# Reading a Nanobody Interface Against a Por Secretion Sorting Domain

The target is the Por secretion system C-terminal sorting domain from *Chryseobacterium*. Domains of this family mark proteins for export through the bacterial type IX secretion system. The binder is a nanobody, a single antibody domain that holds its target mainly through three loops, CDR1 to CDR3. Every structure and every outcome below is computed, and nothing has been measured.

Target sequence: MGTLGTSEISNEKKKKNTINIYPNPVKDILYIKSSNEVTKAEIYDTVGRVINSMGVKENTVNVSDLPKGNYLIKLFLKDKVSVQKFIKD

Starting nanobody: QVQLVESGGGVVQTGDSLMLSCTVSGHTFSKYFMGWFRQTPRKQREFVAAISGSRGFPIYGNSVKGRFTVSRDNAKNMVYLRMNSLKPEDTAVYFCAVIRPSDYTDFGEDDMDYWGQGTQVTVSS

Co-folded model of the target and the binder:
Amino acid sequence: MGTLGTSEISNEKKKKNTINIYPNPVKDILYIKSSNEVTKAEIYDTVGRVINSMGVKENTVNVSDLPKGNYLIKLFLKDKVSVQKFIKD
Amino acid sequence: QVQLVESGGGVVQTGDSLMLSCTVSGHTFSKYFMGWFRQTPRKQREFVAAISGSRGFPIYGNSVKGRFTVSRDNAKNMVYLRMNSLKPEDTAVYFCAVIRPSDYTDFGEDDMDYWGQGTQVTVSS
Repeated sequence: MGTLGTSEISNEKKKKNTINIYPNPVKDILYIKSSNEVTKAEIYDTVGRVINSMGVKENTVNVSDLPKGNYLIKLFLKDKVSVQKFIKD
Repeated sequence: QVQLVESGGGVVQTGDSLMLSCTVSGHTFSKYFMGWFRQTPRKQREFVAAISGSRGFPIYGNSVKGRFTVSRDNAKNMVYLRMNSLKPEDTAVYFCAVIRPSDYTDFGEDDMDYWGQGTQVTVSS
């Protein structure tokens, strides 16, 4: 359910994201929890270079070949895009 | 008082290029994503593009990558959208919007912190 602006919501009510990734840190497989279909993902390093771009199948992204470090993942949905940080272990 | 003002909209032909600009005032937005949405009648605003403040990291929606380029000028507090190879389906009201980034930043209509009033772009066949 959508809510009004974040300034009106207490810290007890954690902002409900309909899109989550786990585990974080991740070793091999990054799982996507989303109420809406995620069709594509792009992974970026910390300087904004695209590392991988792939279709999303079964709500997973294989990151086993990534070096350890910090990354961003961009998830494509119908009318919006979600950008999230993750740590590769 | 936060104010976002778009300009550069108009009527163009299929295949043309057009550049939109948005002036942002009333707050320091150097660390915000600044970006663009578009809306046709009776639809939600669709994410088009945004660009980060610190490194100029661009983010594009799925339908416009390769044809549109987002950029910003922090000294002028402006964000731009260059639209190339315009098609009739790009006809929409284009809105400037900004959002403060976090560990997860969503670029959807319900997620943005501030909005402009919009500028009409019409692409004729």

Residues are numbered sequentially along each chain. The site centres on the target strand V81 to K85, with L72, K74 and F76 on a neighbouring strand and loop residues such as T46, G48 and K80 around them. It mixes greasy patches with many lysines.

In the starting model, CDR3 of the binder runs along the target strand. Binder residues D103, T105 and F107 form backbone-to-backbone hydrogen bonds with target K85, V83 and V81. D103 also forms a salt bridge with K85, while D106 and D111 do so with K80. In CDR2, F57 rests on Y44, G48 and L72, and I59 on K74 and V83. Each candidate below is compared with the template, the best design so far.

## 1. I59R + D103H

The first candidate changes I59 in CDR2 and D103 in CDR3. It scores far below the template, which stays as it was. In the template, I59 packs against target K74 and V83, and D103 pairs with K85. The model finds no reliable placement for the candidate, so its new contacts cannot be read. A likely reason is charge: arginine brings a positive group towards K74, and histidine gives up the acid facing K85.

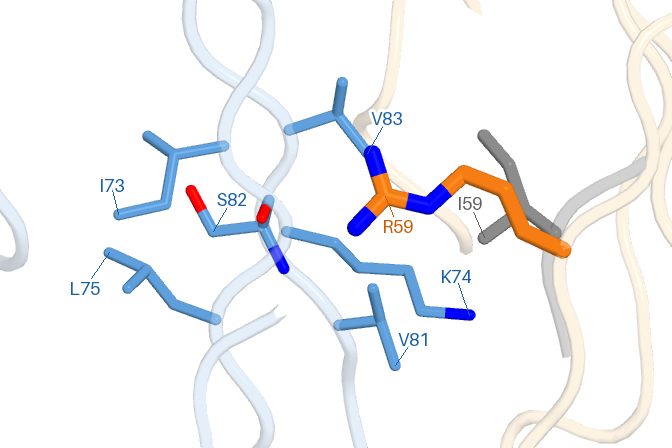
Close-up of I59R laid onto the earlier pose, with target residues including K74 and V83; the old side chain is gray, the new one orange and the target blue. Throughout, dashed lines are the polar contacts of just the one model drawn; the discussion ignores those that don't recur across predictions.

## 2. D103N + Y104L + D111Y

Three CDR3 positions change together, and the candidate is predicted to destabilize the complex severely. The template is kept. There, D103 and D111 form salt bridges with target K85 and K80, and Y104 lies against Q84. The candidate has no dependable pose. Removing two acids from a lysine-rich site may well contribute, but the three changes cannot be separated.

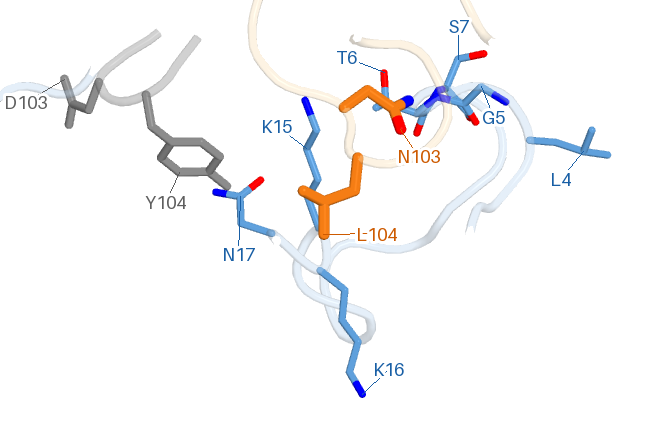
Close-up of D103N and Y104L laid onto the earlier pose, with target residues including K15, K16 and N17.

## 3. Y104S

This candidate makes a single change in CDR3, tyrosine to serine. It is predicted to stabilize the complex and becomes the template. Y104 only packed against target Q84. S104 still touches Q84, and its side chain adds hydrogen bonds to Q84 and to the backbone of I19. A small polar side chain probably suits this polar spot better than a bulky ring.

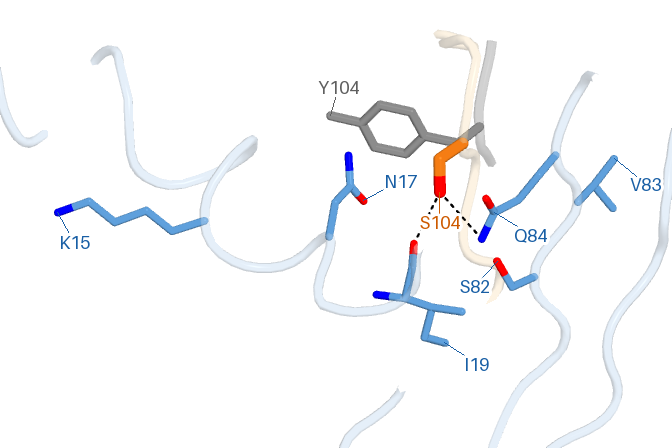
Close-up of Y104S, with target residues including I19 and Q84.

## 4. F57V + D110E + D113N

One change falls in CDR2 and two in CDR3. The candidate scores below the template, which is retained. F57 packs on target Y44, G48 and L72, whereas V57 holds no lasting contact. E110 gains a salt bridge with K80, where D110 merely grazed K16; position 113 is free of the target either way. The shorter valine probably reaches the greasy patch less well, and the new salt bridge does not make up the overall loss.

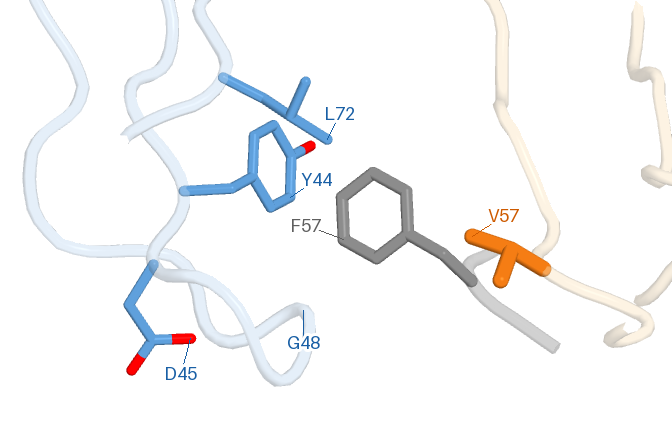
Close-up of F57V, with target residues Y44, D45, G48 and L72.

## 5. P101D + S102G + D110R

All three changes are in CDR3, and together they are predicted to stabilize the complex. The candidate becomes the template. P101 had no steady partner, but D101 forms a salt bridge with target K85. D103 loses its own salt bridge to that lysine, and S104 no longer packs on Q84. G102 makes only a fleeting contact with K85, and R110 has no steady one. An acid at 101 plausibly suits K85, though the gain belongs to the group.

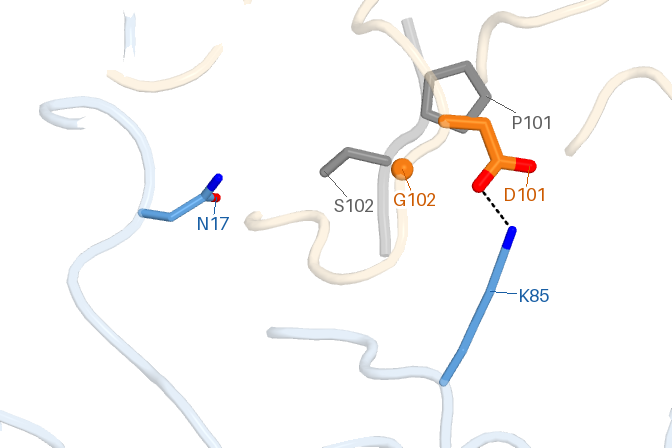
Close-up of P101D and S102G, with target residues N17 and K85.

## 6. F57I + I99V

This pair trims one greasy side chain in CDR2 and another in CDR3. The candidate scores above the template and replaces it. I57 keeps the packing on target G48 and L72 that F57 had, but gives up Y44. Position 99 has no steady target contact before or after. Isoleucine may simply fit the patch more compactly, but the contacts alone do not explain the gain, and neither change is isolated.

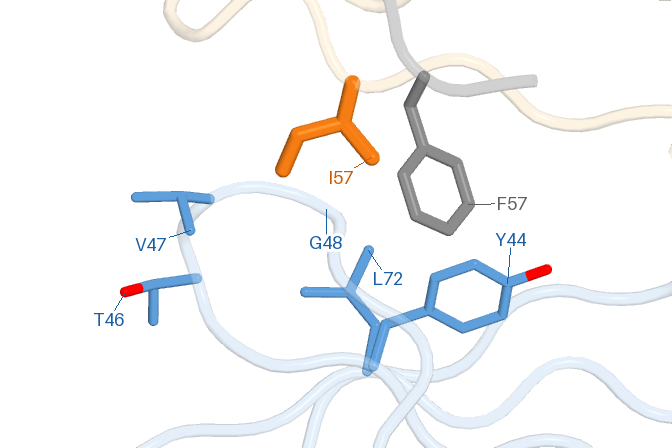
Close-up of F57I, with target residues including Y44, G48 and L72.

## 7. P58F + D103S + D106Q + R110E

One CDR2 and three CDR3 positions change, and the candidate scores far below the template, which carries on. Q106 keeps its packing on target K80 and its hydrogen bond to S82, but loses the salt bridge with K80. E110 gains one with the same lysine. S103 retains the backbone pairing with K85, and F58 finds no steady contact. Elsewhere, R55 loses its bond to the backbone of T46 and I57 its packing on G48. This loosening of CDR2 may matter, but no single change can be blamed.

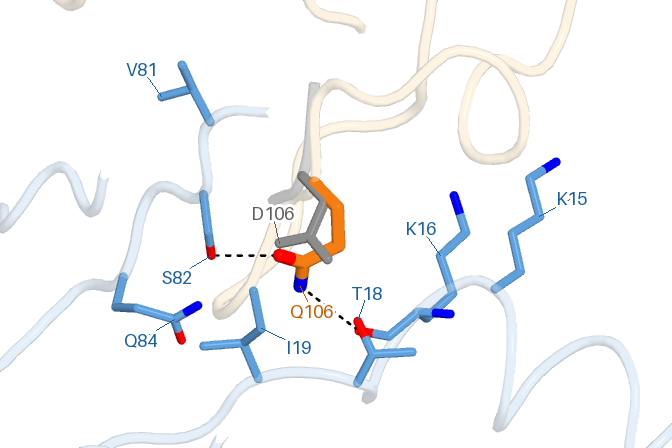
Close-up of D106Q, with target residues including S82 and Q84.

## 8. D101N + S104L + G108V + R110E

Four CDR3 residues change here. The candidate is predicted to destabilize the complex strongly, so the template stands. In it, D101 forms a salt bridge with target K85 and S104 a hydrogen bond to Q84, while G108 and R110 make only passing contacts with lysines. The candidate gives no trustworthy pose. Asparagine lacks the charge to pair with K85 and leucine cannot hydrogen-bond through its side chain, which may explain part of the loss.

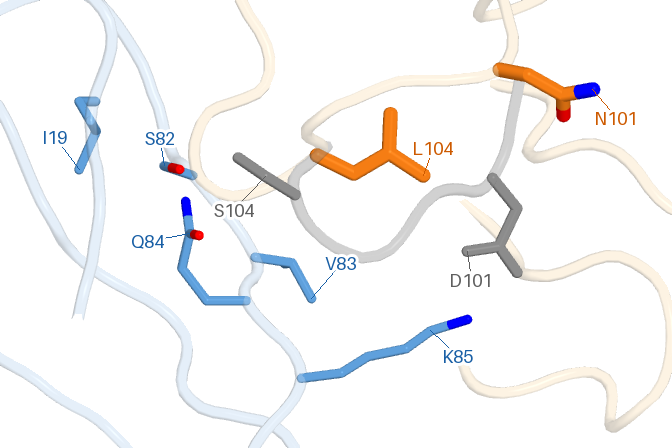
Close-up of D101N and S104L laid onto the earlier pose, with target residues including Q84 and K85.

## 9. S52Q + P58R + Y114K

Two changes fall in CDR2 and one near the end of CDR3. The candidate scores far below the template, which remains. Q52 brushes target K85, R58 brushes Y44 much as P58 did, and position 114 has no steady partner either way. R55 loses its hydrogen bond to the backbone of T46. These modest differences do not account for so large a drop.

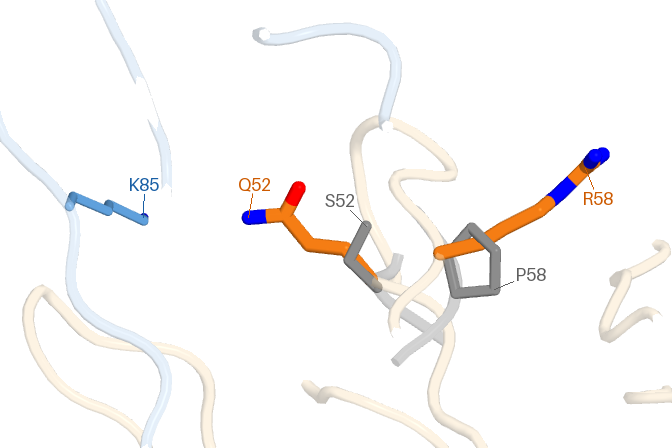
Close-up of S52Q and P58R, with target residue K85.

## 10. P58R + Y114K

This candidate repeats two of those changes and leaves S52 alone. It too is predicted to destabilize the complex by a wide margin, and the template is unchanged. P58 grazes target Y44 and Y114 has no steady contact, so little at the interface was at stake. The candidate's pose is unreliable. S52Q is evidently not needed for the loss, but the contacts do not say which of the remaining pair matters.

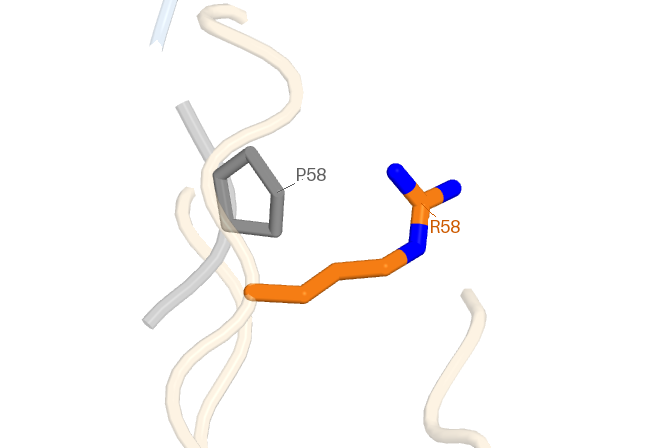
Close-up of P58R, with no target residue near enough to be drawn.

## 11. F33Y + S52Q + R55S + P58R

One CDR1 and three CDR2 positions change. The candidate scores above the template and takes its place. Y33 lightly touches target L72 and V83, Q52 brushes L72, and R58 still only grazes Y44. S55 gives up the side-chain hydrogen bond that R55 made to the backbone of T46. That bond therefore looks dispensable in this combination. S52Q and P58R are also tolerated here, which shifts suspicion for the two previous losses towards Y114K without proving it.

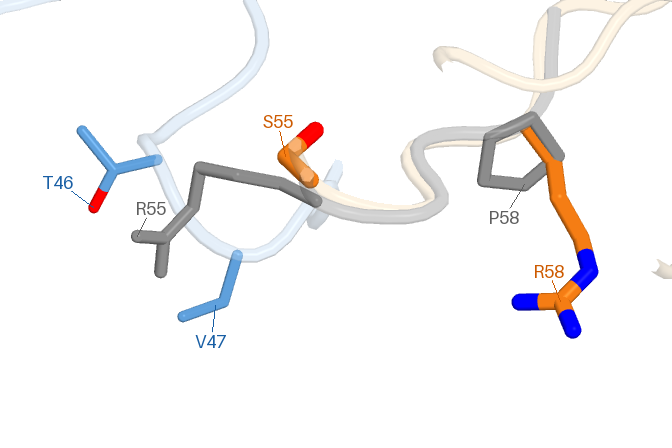
Close-up of R55S and P58R, with target residues T46 and V47.

## 12. Y33L + D113K

One change is in CDR1, the other in CDR3. The candidate scores far below the template, which is kept. Y33 lightly touches target L72 and V83, and D113 has no steady contact. No confident placement emerges for the candidate. Leucine lacks the aromatic ring and hydroxyl of tyrosine, but the effect of D113K cannot be separated from that loss.

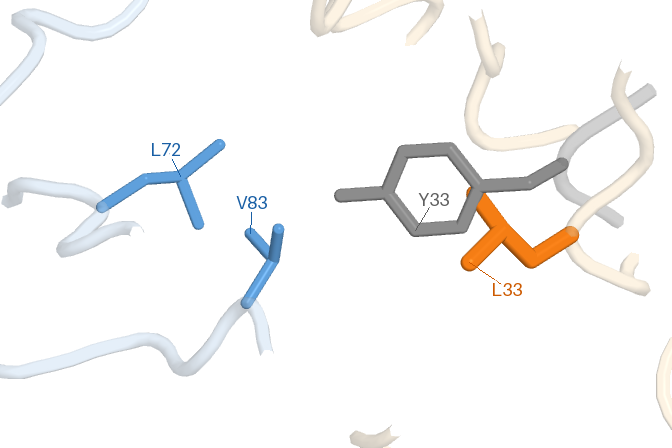
Close-up of Y33L, with target residues L72 and V83.

## 13. F107Y

A single hydroxyl is added to a CDR3 ring. The candidate is nonetheless predicted to destabilize the complex severely, and the template holds. F107 packs on target V81 and V83 and shares a backbone pairing with V81. The model of the candidate is too uncertain to show what survives. The likely problem is a polar group placed against two valines.

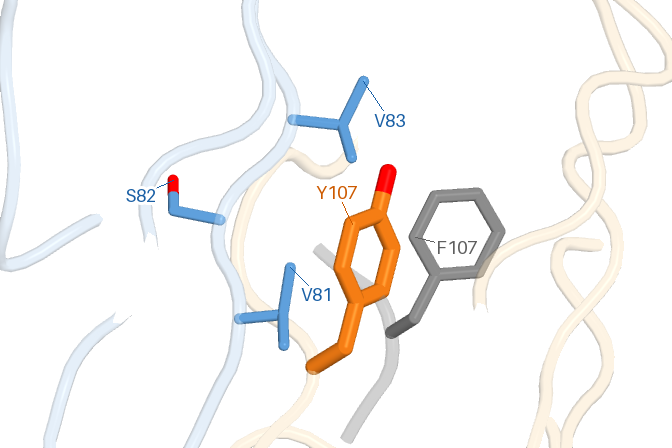
Close-up of F107Y, with target residues V81, S82 and V83.

## 14. T105R

Another lone CDR3 change swaps threonine for arginine. The candidate scores far below the template, which stays. T105 pairs with target V83 backbone to backbone, an interaction that does not depend on its side chain. The candidate yields no firm pose. A long, charged side chain is probably hard to accommodate where a small one sat.

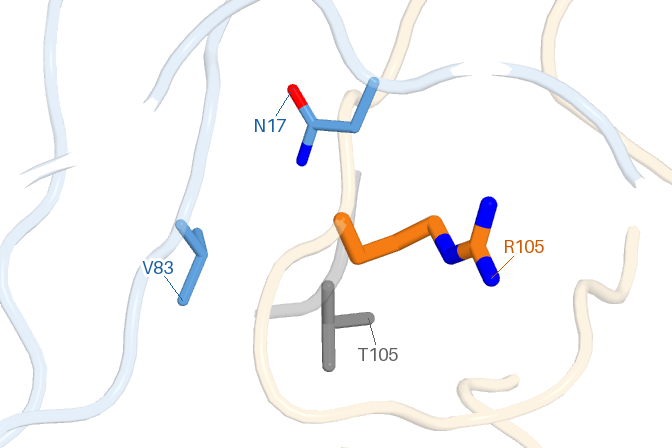
Close-up of T105R, with target residues N17 and V83.

## 15. D103M + D106L

Two CDR3 acids become greasy residues. The candidate scores level with the template, which is not replaced. M103 keeps the backbone pairing with target K85 and adds packing on it. L106 loses the salt bridge with K80 and the hydrogen bond to S82, but packs on I19 and K80, while T105 gains a backbone hydrogen bond to S82. Greasy contact appears to offset the lost polar contacts.

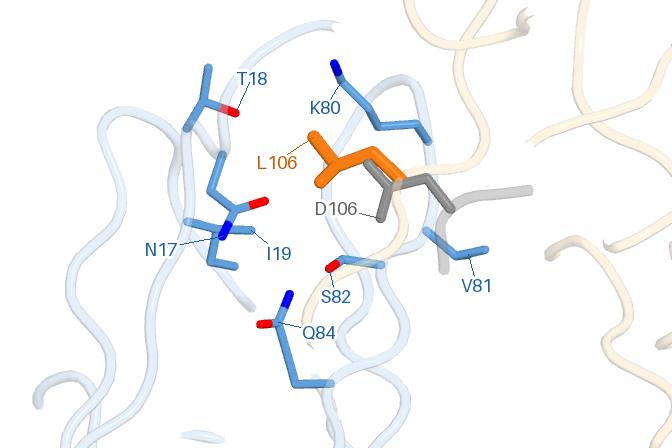
Close-up of D106L, with target residues including I19, K80 and S82.

## 16. Y33F + R58Y + S104D + T105F

Changes in CDR1, CDR2 and CDR3 are combined. The candidate is predicted to destabilize the complex strongly, leaving the template in place. Y33 and R58 make only light contacts, but S104 hydrogen-bonds to target Q84 and T105 pairs with the backbone of V83. The candidate cannot be placed with confidence. Bulk at 105 is again a plausible problem, though four changes are entangled.

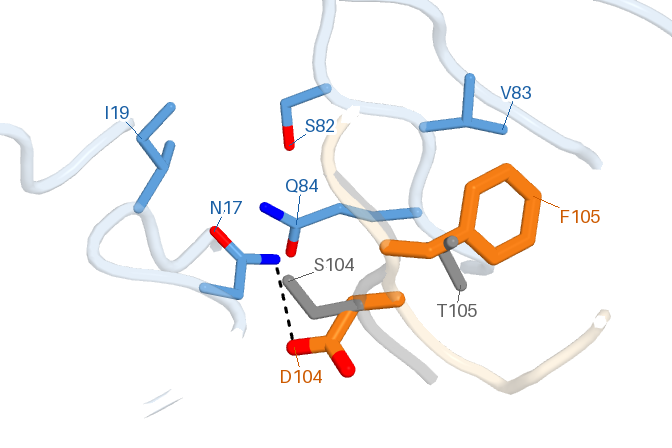
Close-up of S104D and T105F, with target residues including V83 and Q84.

## 17. Y33R

Here the CDR1 tyrosine alone becomes arginine. The candidate scores far below the template, which is retained. Y33 lightly touches target L72 and V83; the arginine version has no reliable pose. A positive charge is probably a poor match for these two greasy residues.

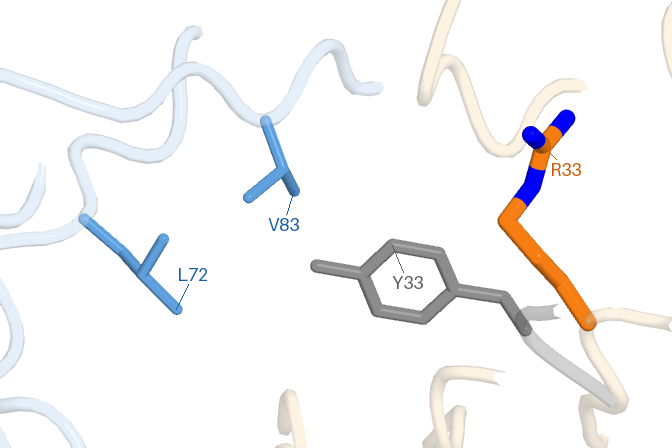
Close-up of Y33R, with target residues L72 and V83.

## 18. I57R + I59V + R100H + D113N

Two CDR2 and two CDR3 positions change. The candidate scores far below the template, which again stands. R57 still packs on target L72 but loses G48, and V59 still packs on V83 but loses K74. Positions 100 and 113 have no steady contact before or after. Reduced greasy packing in CDR2 is a plausible cause, shared between two changes.

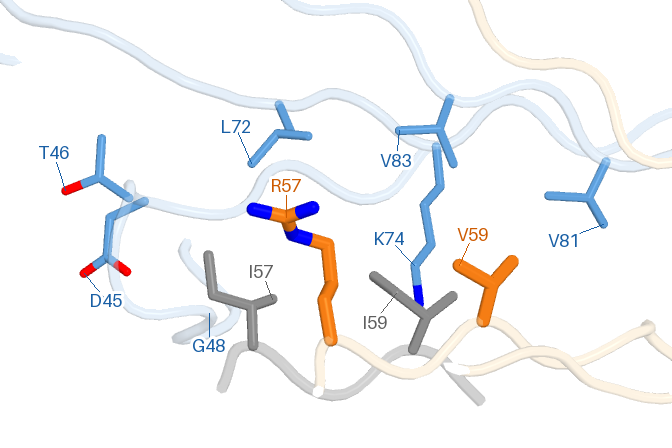
Close-up of I57R and I59V, with target residues including G48, L72, K74 and V83.

## The best design

The best design is the template set by F33Y + S52Q + R55S + P58R, which also carries the earlier accepted changes. It is predicted to be far better than the starting nanobody.

Final nanobody: QVQLVESGGGVVQTGDSLMLSCTVSGHTFSKYYMGWFRQTPRKQREFVAAIQGSSGIRIYGNSVKGRFTVSRDNAKNMVYLRMNSLKPEDTAVYFCAVVRDGDSTDFGERDMDYWGQGTQVTVSS

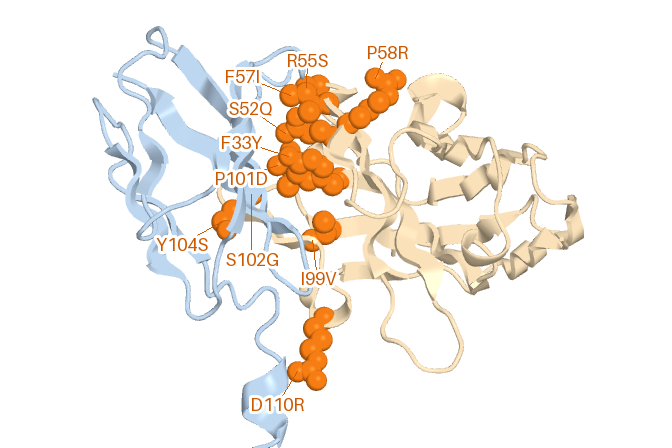
The whole final complex, with the target pale blue, the binder pale orange and the side chains that differ from the start shown as orange spheres.

## What this target wants from a binder

The predictions favor a CDR3 that lies along the target strand V81 to K85, with backbone pairing from positions 103, 105 and 107. Position 107 wants phenylalanine against V81 and V83; even tyrosine, tested alone, is heavily disfavored. Position 105 wants a small side chain such as threonine: arginine alone fails, and phenylalanine fails in company. At 104, serine beats tyrosine in a direct test, and leucine and aspartate appear only in losing groups.

Acids suit the lysines, but not equally everywhere. D101 pairs with K85 in the best design, and D106 and D111 pair with K80. Yet D103M + D106L breaks even, so greasy packing can substitute there. Nor does a glutamate at 110 rescue any group that contains it, even when it reaches K80.

In CDR2, positions 57 and 59 favor greasy side chains that cover G48, L72, K74 and V83. Isoleucine serves at both, while valine and arginine occur only in losing groups. At 33, tyrosine is favored over arginine in a direct test; phenylalanine served in earlier templates, so its later failure in a group is not clearly its own.

The predictions advise against positive charge or extra bulk at the tightly packed positions, and suggest caution with Y114K, which is present in two large losses but never tested alone. Framework residues F47, Y60 and N62 also touch the target, but no candidate changes them, so their importance remains open.